Scientist: The target is the Mth938-like domain-containing protein from Pseudomonadota.

Target sequence: MKFSLEQVGGLTIRAYDTGQVTVVIPPWHPLRGVVNIEQDDEGNAEFNDSFIISREHLTADWVPQTYDELQPEHLTTLLAYEPELILLGTGAQLRFPNGETMARIQEAGVGLEVMDTAAACRTFNILVAEGRNVVAALMMI

Starting minibinder sequence: SRAALQRAVIAEVTRIAQATYRDPRNAGLFYLVDVRLEQGTVIYVFDLRRRGEIIILDMEDIRHGERERIIVPVN

Computed backbone of the complex, before any changes:
Amino acid sequence: MKFSLEQVGGLTIRAYDTGQVTVVIPPWHPLRGVVNIEQDDEGNAEFNDSFIISREHLTADWVPQTYDELQPEHLTTLLAYEPELILLGTGAQLRFPNGETMARIQEAGVGLEVMDTAAACRTFNILVAEGRNVVAALMMI
Amino acid sequence: SRAALQRAVIAEVTRIAQATYRDPRNAGLFYLVDVRLEQGTVIYVFDLRRRGEIIILDMEDIRHGERERIIVPVN
């Protein structure tokens, strides 16, 4: 049985620390070298504020920086990405949205998984590798 | 065998972790490593971190839902 450590497919999360998440933009990805996304020669893009990532999308245009700022509309705006699943990374600690917020996303036929941001980073990479249509909204640790 | 595959995976991730953390620019970062079969299916996920002269590898076996912590020296 053979295995590989090489990244394949779309955007992935390479590393994290308190206040920092590093994303890898592959050489063939449409976002590689795009001037409005700061990235190094190896395609590493560092985020220090809350951001949204999917296989194809990457933006810091997401309002809530901490869990206490999170409102239901911040999650429902993610439905515009037409995901089958939303991953919410709540920062250093797991924090659950209220039942009304959870229900609104599920009423749209979209899954919602809530976890701390370190777990969300790991889960995002797994789901993207499996070809799942996932959007992660990540607050800093 | 499953055990033989797991040992090979841990050995390779350890090699990558040691190479990564010998660079002091990386000492503070947590790294994620996915281990995939030829067709792209993820079978293990590692969360790597350095604490002083050791590296902690937190491994999850995705297919079996099992977790293990492995500790190796930086060198």

Colleague: Every structure and every effect on binding described here is computed rather than measured.

Scientist: What would you expect the binder mutation V45R to do to binding strength, if anything?

Colleague: Probably weaken it. V45, on the binder's second strand, rests against I126 in a target helix. With arginine there, the prediction cannot place the binder reliably, so there are no new contacts to explain the result. The starting design remains our template, the best so far, on which the next mutation is made.

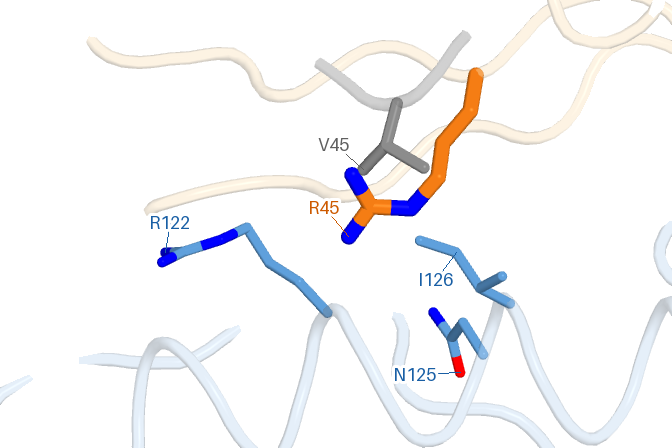
V45R near target R122, N125 and I126, with the old side chain in gray, the new one in orange and target residues in blue. Here and below, any dashes link polar atoms that lie close in one sampled model; the description keeps to bonds found in a majority of the models.

Scientist: What's the binding verdict on L29K?

Colleague: Favorable: stronger predicted binding. L29 sits in a binder loop and only grazes target Y16, D17 and Q20. Lysine forms a salt bridge with target E46. A long, positively charged side chain seems to suit this acidic neighborhood better than a hydrophobic one with little to rest on. L29K joins the template.

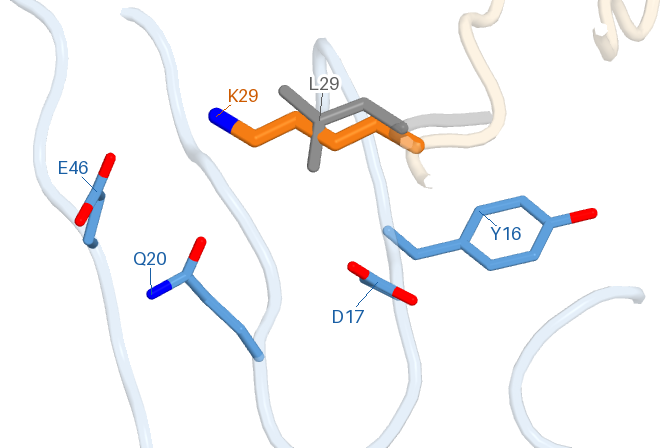
L29K with target Y16, D17, Q20 and E46.

Scientist: Does L37K weaken or strengthen the binder's grip on the target?

Colleague: It is predicted to weaken it. L37, in the loop after the binder's first strand, lies against target M1. Lysine finds no lasting partner, and neighboring binder E38 loses its contact with target K2. Leucine's hydrophobic contact may help hold the beginning of the target chain in place. The template keeps L37.

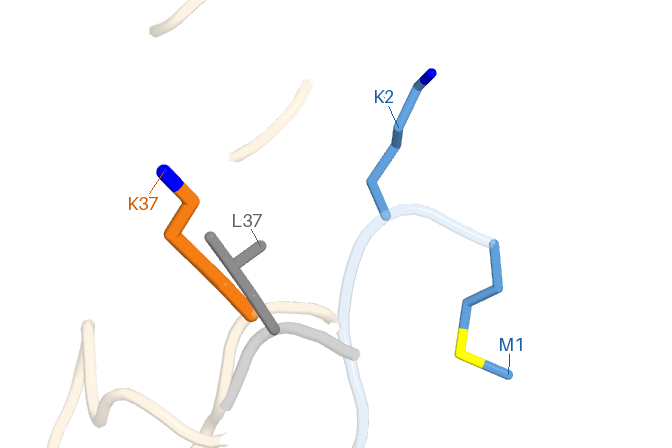
L37K beside target M1 and K2.

Scientist: Quick question: does K29G make the binder bind better?

Colleague: No, predicted binding is much worse. The lysine that paired with target E46 is gone, and the binder has no dependable placement. The starting leucine also lacked that salt bridge yet allowed a defined interface, so glycine may carry the extra cost of a floppier loop. K29 stays.

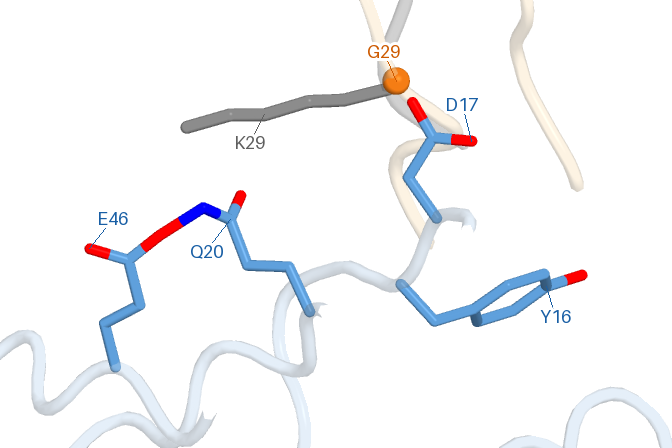
K29G with target Y16, D17, Q20 and E46.

Scientist: What would you expect from L32R?

Colleague: Probably weaker binding. L32, on the binder's first strand, makes a backbone hydrogen bond with target R14 and nestles against target Y16, C121 and R122. With arginine, the binder docks differently: R32 pairs with the backbone of target E6, leans on target W28 and hydrogen-bonds to its backbone. The original site likely accommodates a long, charged side chain poorly. We keep L32.

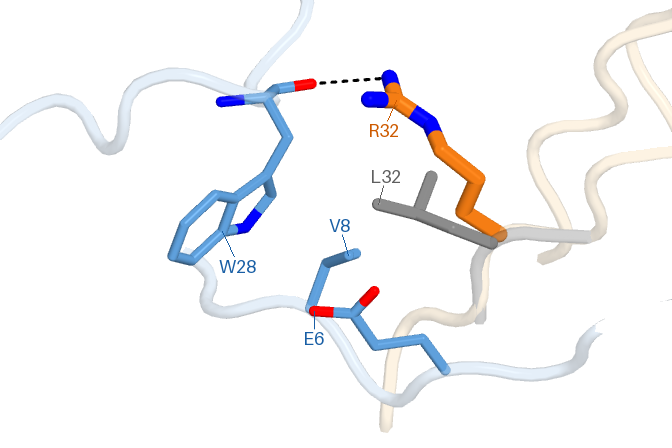
L32R with target E6, V8 and W28, the old binder superimposed on the new pose.

Scientist: What's the verdict on A8I?

Colleague: Unfavorable: weaker computed binding. A8, in the binder's first helix, touches target F3, and so does isoleucine. Elsewhere, binder V33 loses contact with target L5, and binder R36 loses its hydrogen bond to the backbone of target E6. The added bulk may nudge this target segment away from the binder's strand. A8 stays.

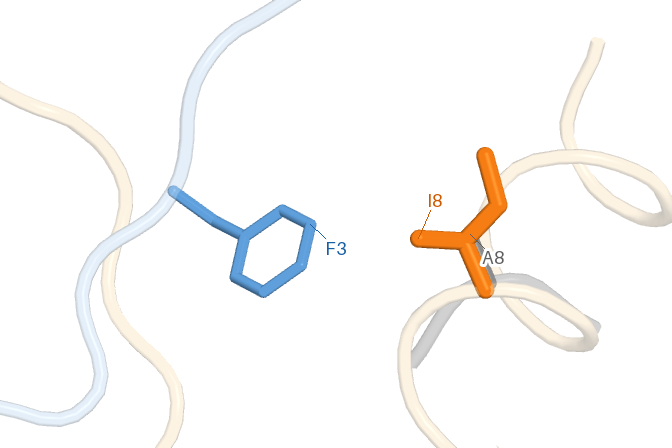
A8I next to target F3.

Scientist: Does E53D loosen or tighten the grip?

Colleague: Neither, the modelled grip is essentially unchanged. Position 53 lies in a binder loop, where neither glutamate nor aspartate keeps up any contact with the target. Shortening the side chain while preserving its charge plausibly matters little there. The template retains E53.

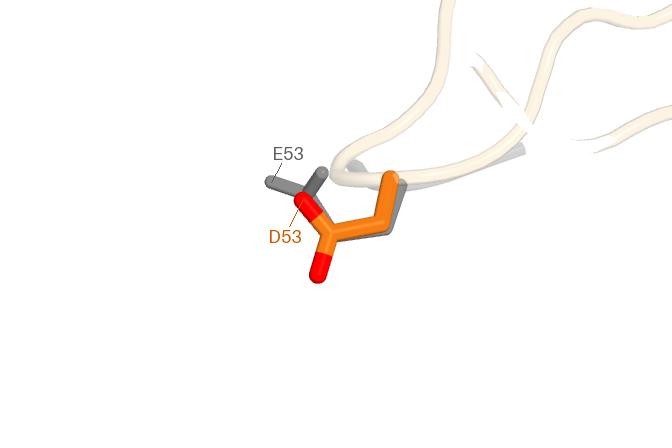
E53D, with no target residue near enough to be drawn.

Scientist: Does D34R make it bind better?

Colleague: No, it is predicted to bind worse. D34, on the binder's first strand, only brushes target S4, L5, N125 and I126. R34 makes a salt bridge with target E6 and a backbone hydrogen bond with target S4, but the binder now sits differently. Those bonds apparently do not make up for leaving the previous arrangement, so we keep D34.

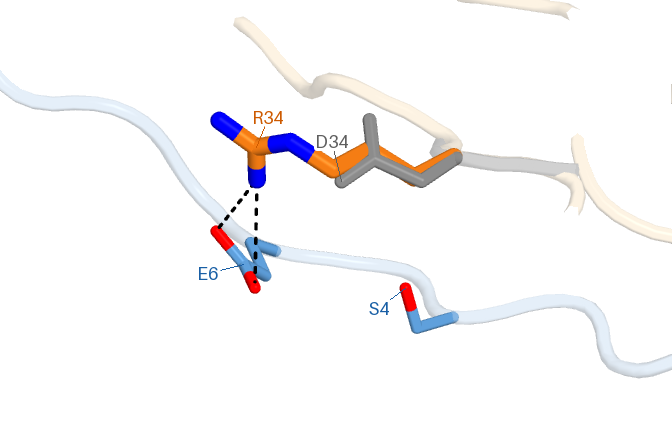
D34R with target S4 and E6, the old binder superimposed on the new pose.

Scientist: What would you expect V45R to do on the current template?

Colleague: Probably strengthen binding a great deal. Arginine lies against target I126, as valine does, while binder I16 loses its packing against target L5 and binder D47 its hydrogen bond to target Y16. These contacts don't explain the gain. This design differs from the earlier V45R design only by L29K, so the mutation's effect depends on its background; perhaps K29 steadies the docking enough for arginine to help. The template is now L29K/V45R.

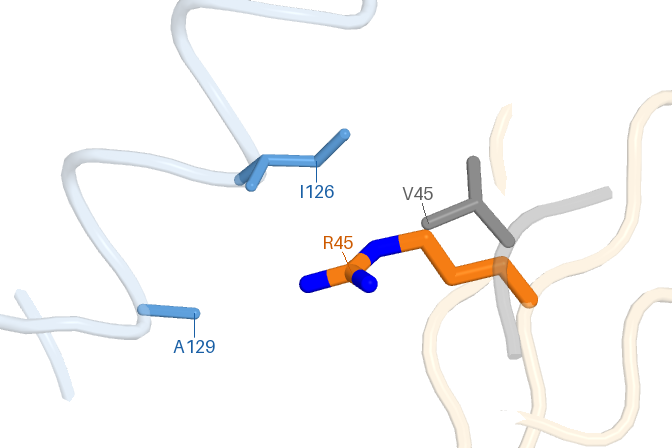
V45R with target I126 and A129.

Scientist: What's the binding verdict on R36E?

Colleague: Very unfavorable: much weaker predicted binding. R36, on the binder's first strand, pairs backbone to backbone with target S4, hydrogen-bonds to the backbone of target E6 and touches target V8. Glutamate instead rests on target K2 and pairs with its backbone, in a different binding arrangement. Its side chain cannot donate hydrogen bonds as arginine's can, and target E6 may repel it. R36 stays.

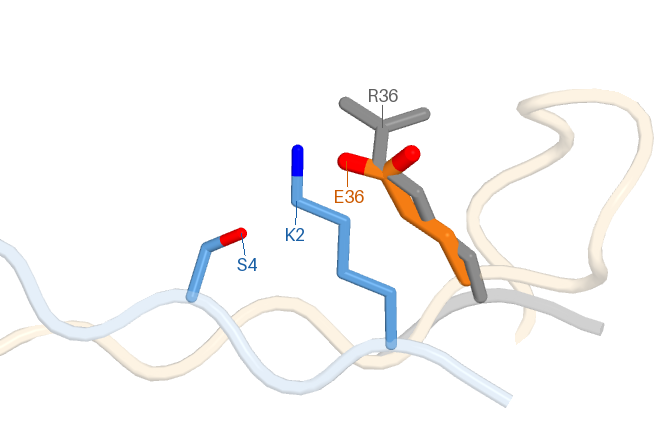
R36E with target K2 and S4, the old binder superimposed on the new pose.

Scientist: Does I16Y weaken or strengthen the grip?

Colleague: Strengthens it, according to the prediction. In this template, I16 on the binder's first helix hardly reaches target L5. Tyrosine settles against that leucine, and binder E12 and V13 now meet it too, although binder R36 gives up its hydrogen bond to the backbone of target E6. The larger ring seems to complete a snug surface around the leucine. I16Y is carried forward.

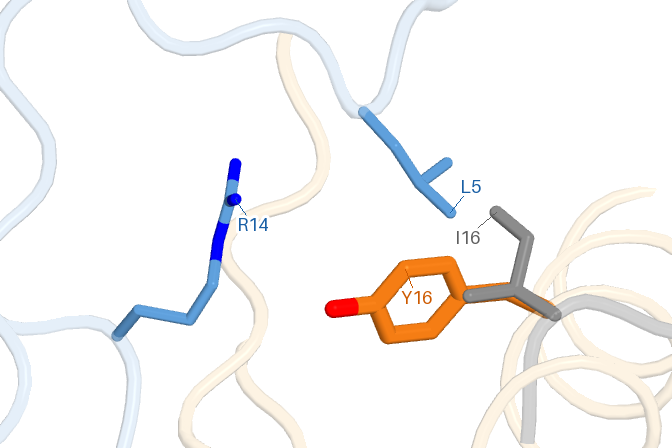
I16Y with target L5 and R14.

Scientist: Does R45I improve binding?

Colleague: No, computed binding falls sharply. Isoleucine still touches target I126, binder V42 gains contact with target A129, and binder D47 recovers its hydrogen bond to target Y16, so the contacts don't account for the drop. With K29 present, both valine and isoleucine trail arginine, which suggests that its length or charge matters. R45 stays.

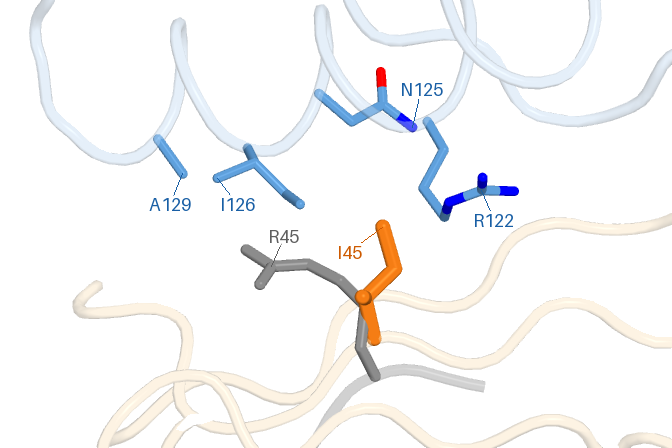
R45I with target R122, N125, I126 and A129.

Scientist: What do you expect V13Y to do, if anything?

Colleague: Probably weaken binding. V13, in the binder's first helix, touches target L5. Tyrosine keeps that contact, hydrogen-bonds to the same residue's backbone and reaches target F3. However, binder E12 and V35 lose target L5, and binder R36 loses target V8. A big ring here seems to crowd out its neighbors. We keep V13.

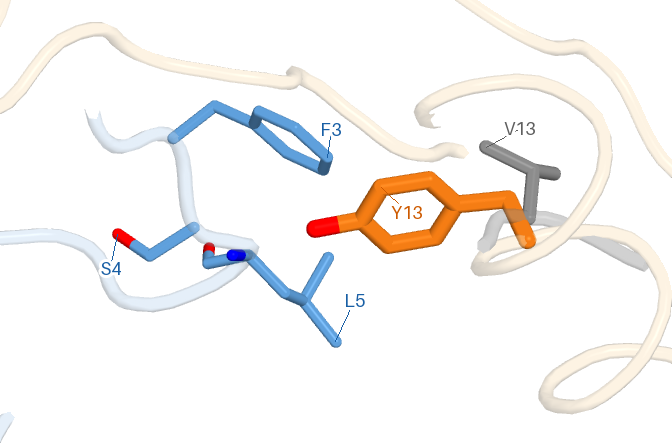
V13Y with target F3, S4 and L5.

Scientist: What's the verdict on L32R in this template?

Colleague: Strongly unfavorable: far weaker predicted binding. Leucine holds its backbone bond to target R14 and its place against target Y16, C121 and R122, whereas arginine yields no trustworthy docking. Arginine loses in both backgrounds, plausibly because it brings positive charge into a packing site beside target R122. L32 stays.

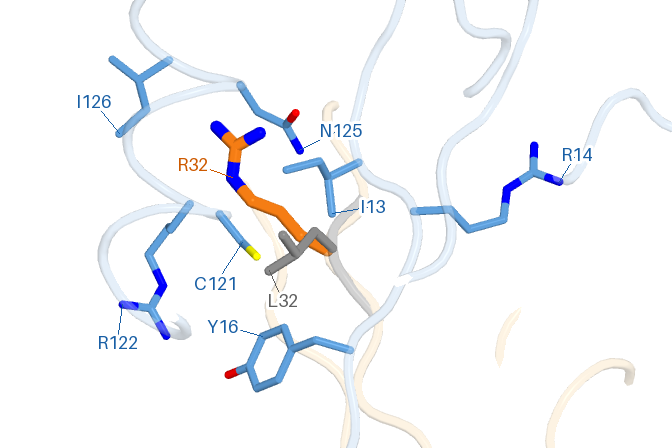
L32R overlaid on the earlier design's pose, with target I13, R14, Y16, C121, R122, N125 and I126.

Scientist: Is the grip weaker or stronger with R51E?

Colleague: Neither, it is predicted to be about the same. Position 51 is on the binder's second strand, and neither side chain engages the target consistently, which is probably why even a charge reversal is tolerated. The template is unchanged.

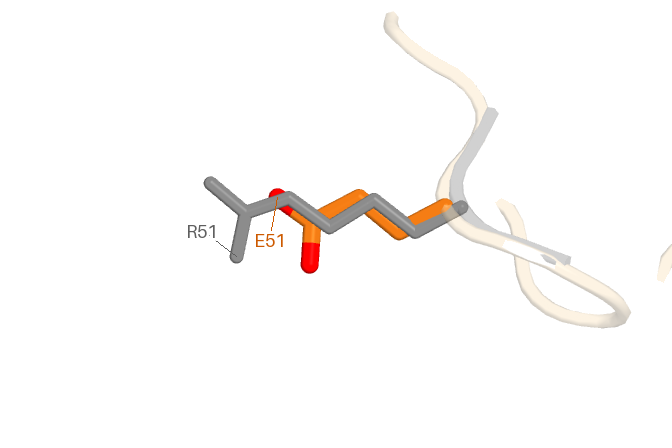
R51E, with no target residue close enough to show.

Scientist: Quick question: does L32I bind better?

Colleague: No, it is expected to bind much worse. Isoleucine retains the backbone bond to target R14 and the contacts with target Y16, C121 and R122, and adds target I13. The contacts alone don't explain the loss. Isoleucine branches closer to the backbone than leucine, so it may fit the same space less comfortably. We keep L32.

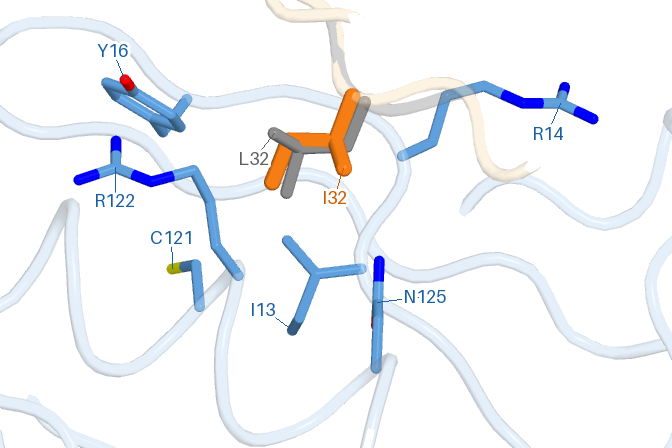
L32I with target I13, R14, Y16, C121, R122 and N125.

Scientist: What would you expect D47R to do to binding?

Colleague: Probably weaken it greatly. D47, on the binder's second strand, lies against target R122 and forms a salt bridge with it. With arginine, the prediction settles on no reliable complex. The likely cause is that an attractive pair becomes two positive charges facing each other. D47 stays.

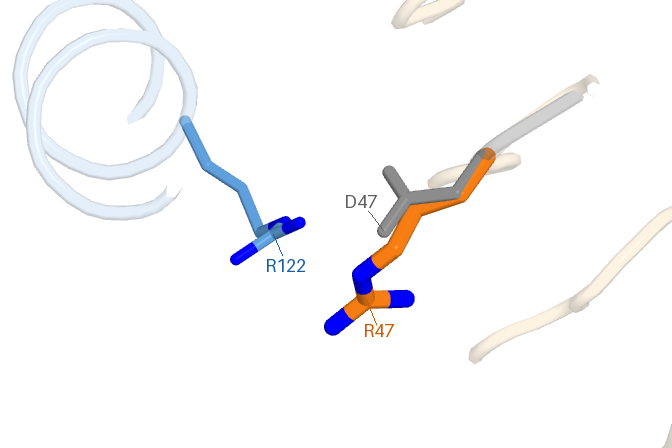
D47R overlaid on the earlier design's pose, with target R122.

Scientist: Which design ranks best overall?

Colleague: I16Y/L29K/V45R, which has a confidently modelled interface and is predicted to bind far better than the start.

Its sequence: SRAALQRAVIAEVTRYAQATYRDPRNAGKFYLVDVRLEQGTVIYRFDLRRRGEIIILDMEDIRHGERERIIVPVN

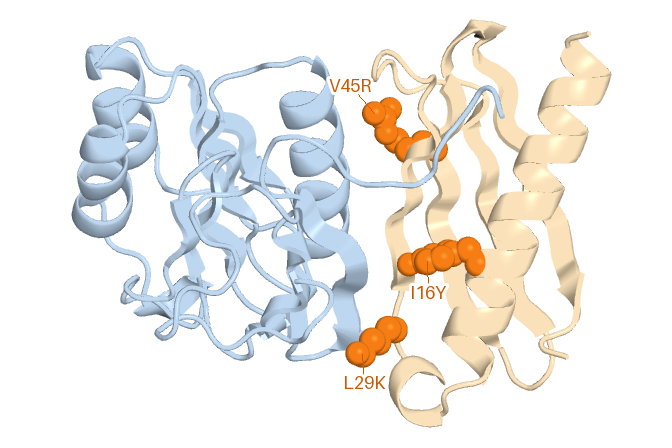
The whole final complex, with the target in pale blue, the binder in pale orange and the I16Y/L29K/V45R side chains as orange spheres.

Scientist: What does this target want from a binder?

Colleague: The predictions favor a first strand that bonds to the target's backbone, with binder F30, L32 and R36 pairing with target Y16, R14 and S4, respectively. Side chains matter there too: leucine is preferred over isoleucine or arginine at 32, and arginine over glutamate at 36.

They also favor a largely hydrophobic cover for target F3 and L5. Binder L5, A8 and V9 meet the phenylalanine, binder V13, Y16 and V33 meet the leucine, and binder E12 and V35 touch both. An aromatic ring suits binder position 16, while 8 and 13 do better kept small.

For charge, they favor binder K29 opposite target E46, binder D47 opposite target R122 and, with K29 in place, binder R45 against target I126. They argue against glycine at binder position 29, arginine at 34 or 47, lysine at 37 and isoleucine at 45, and against gaining a local contact at the expense of the surrounding interface.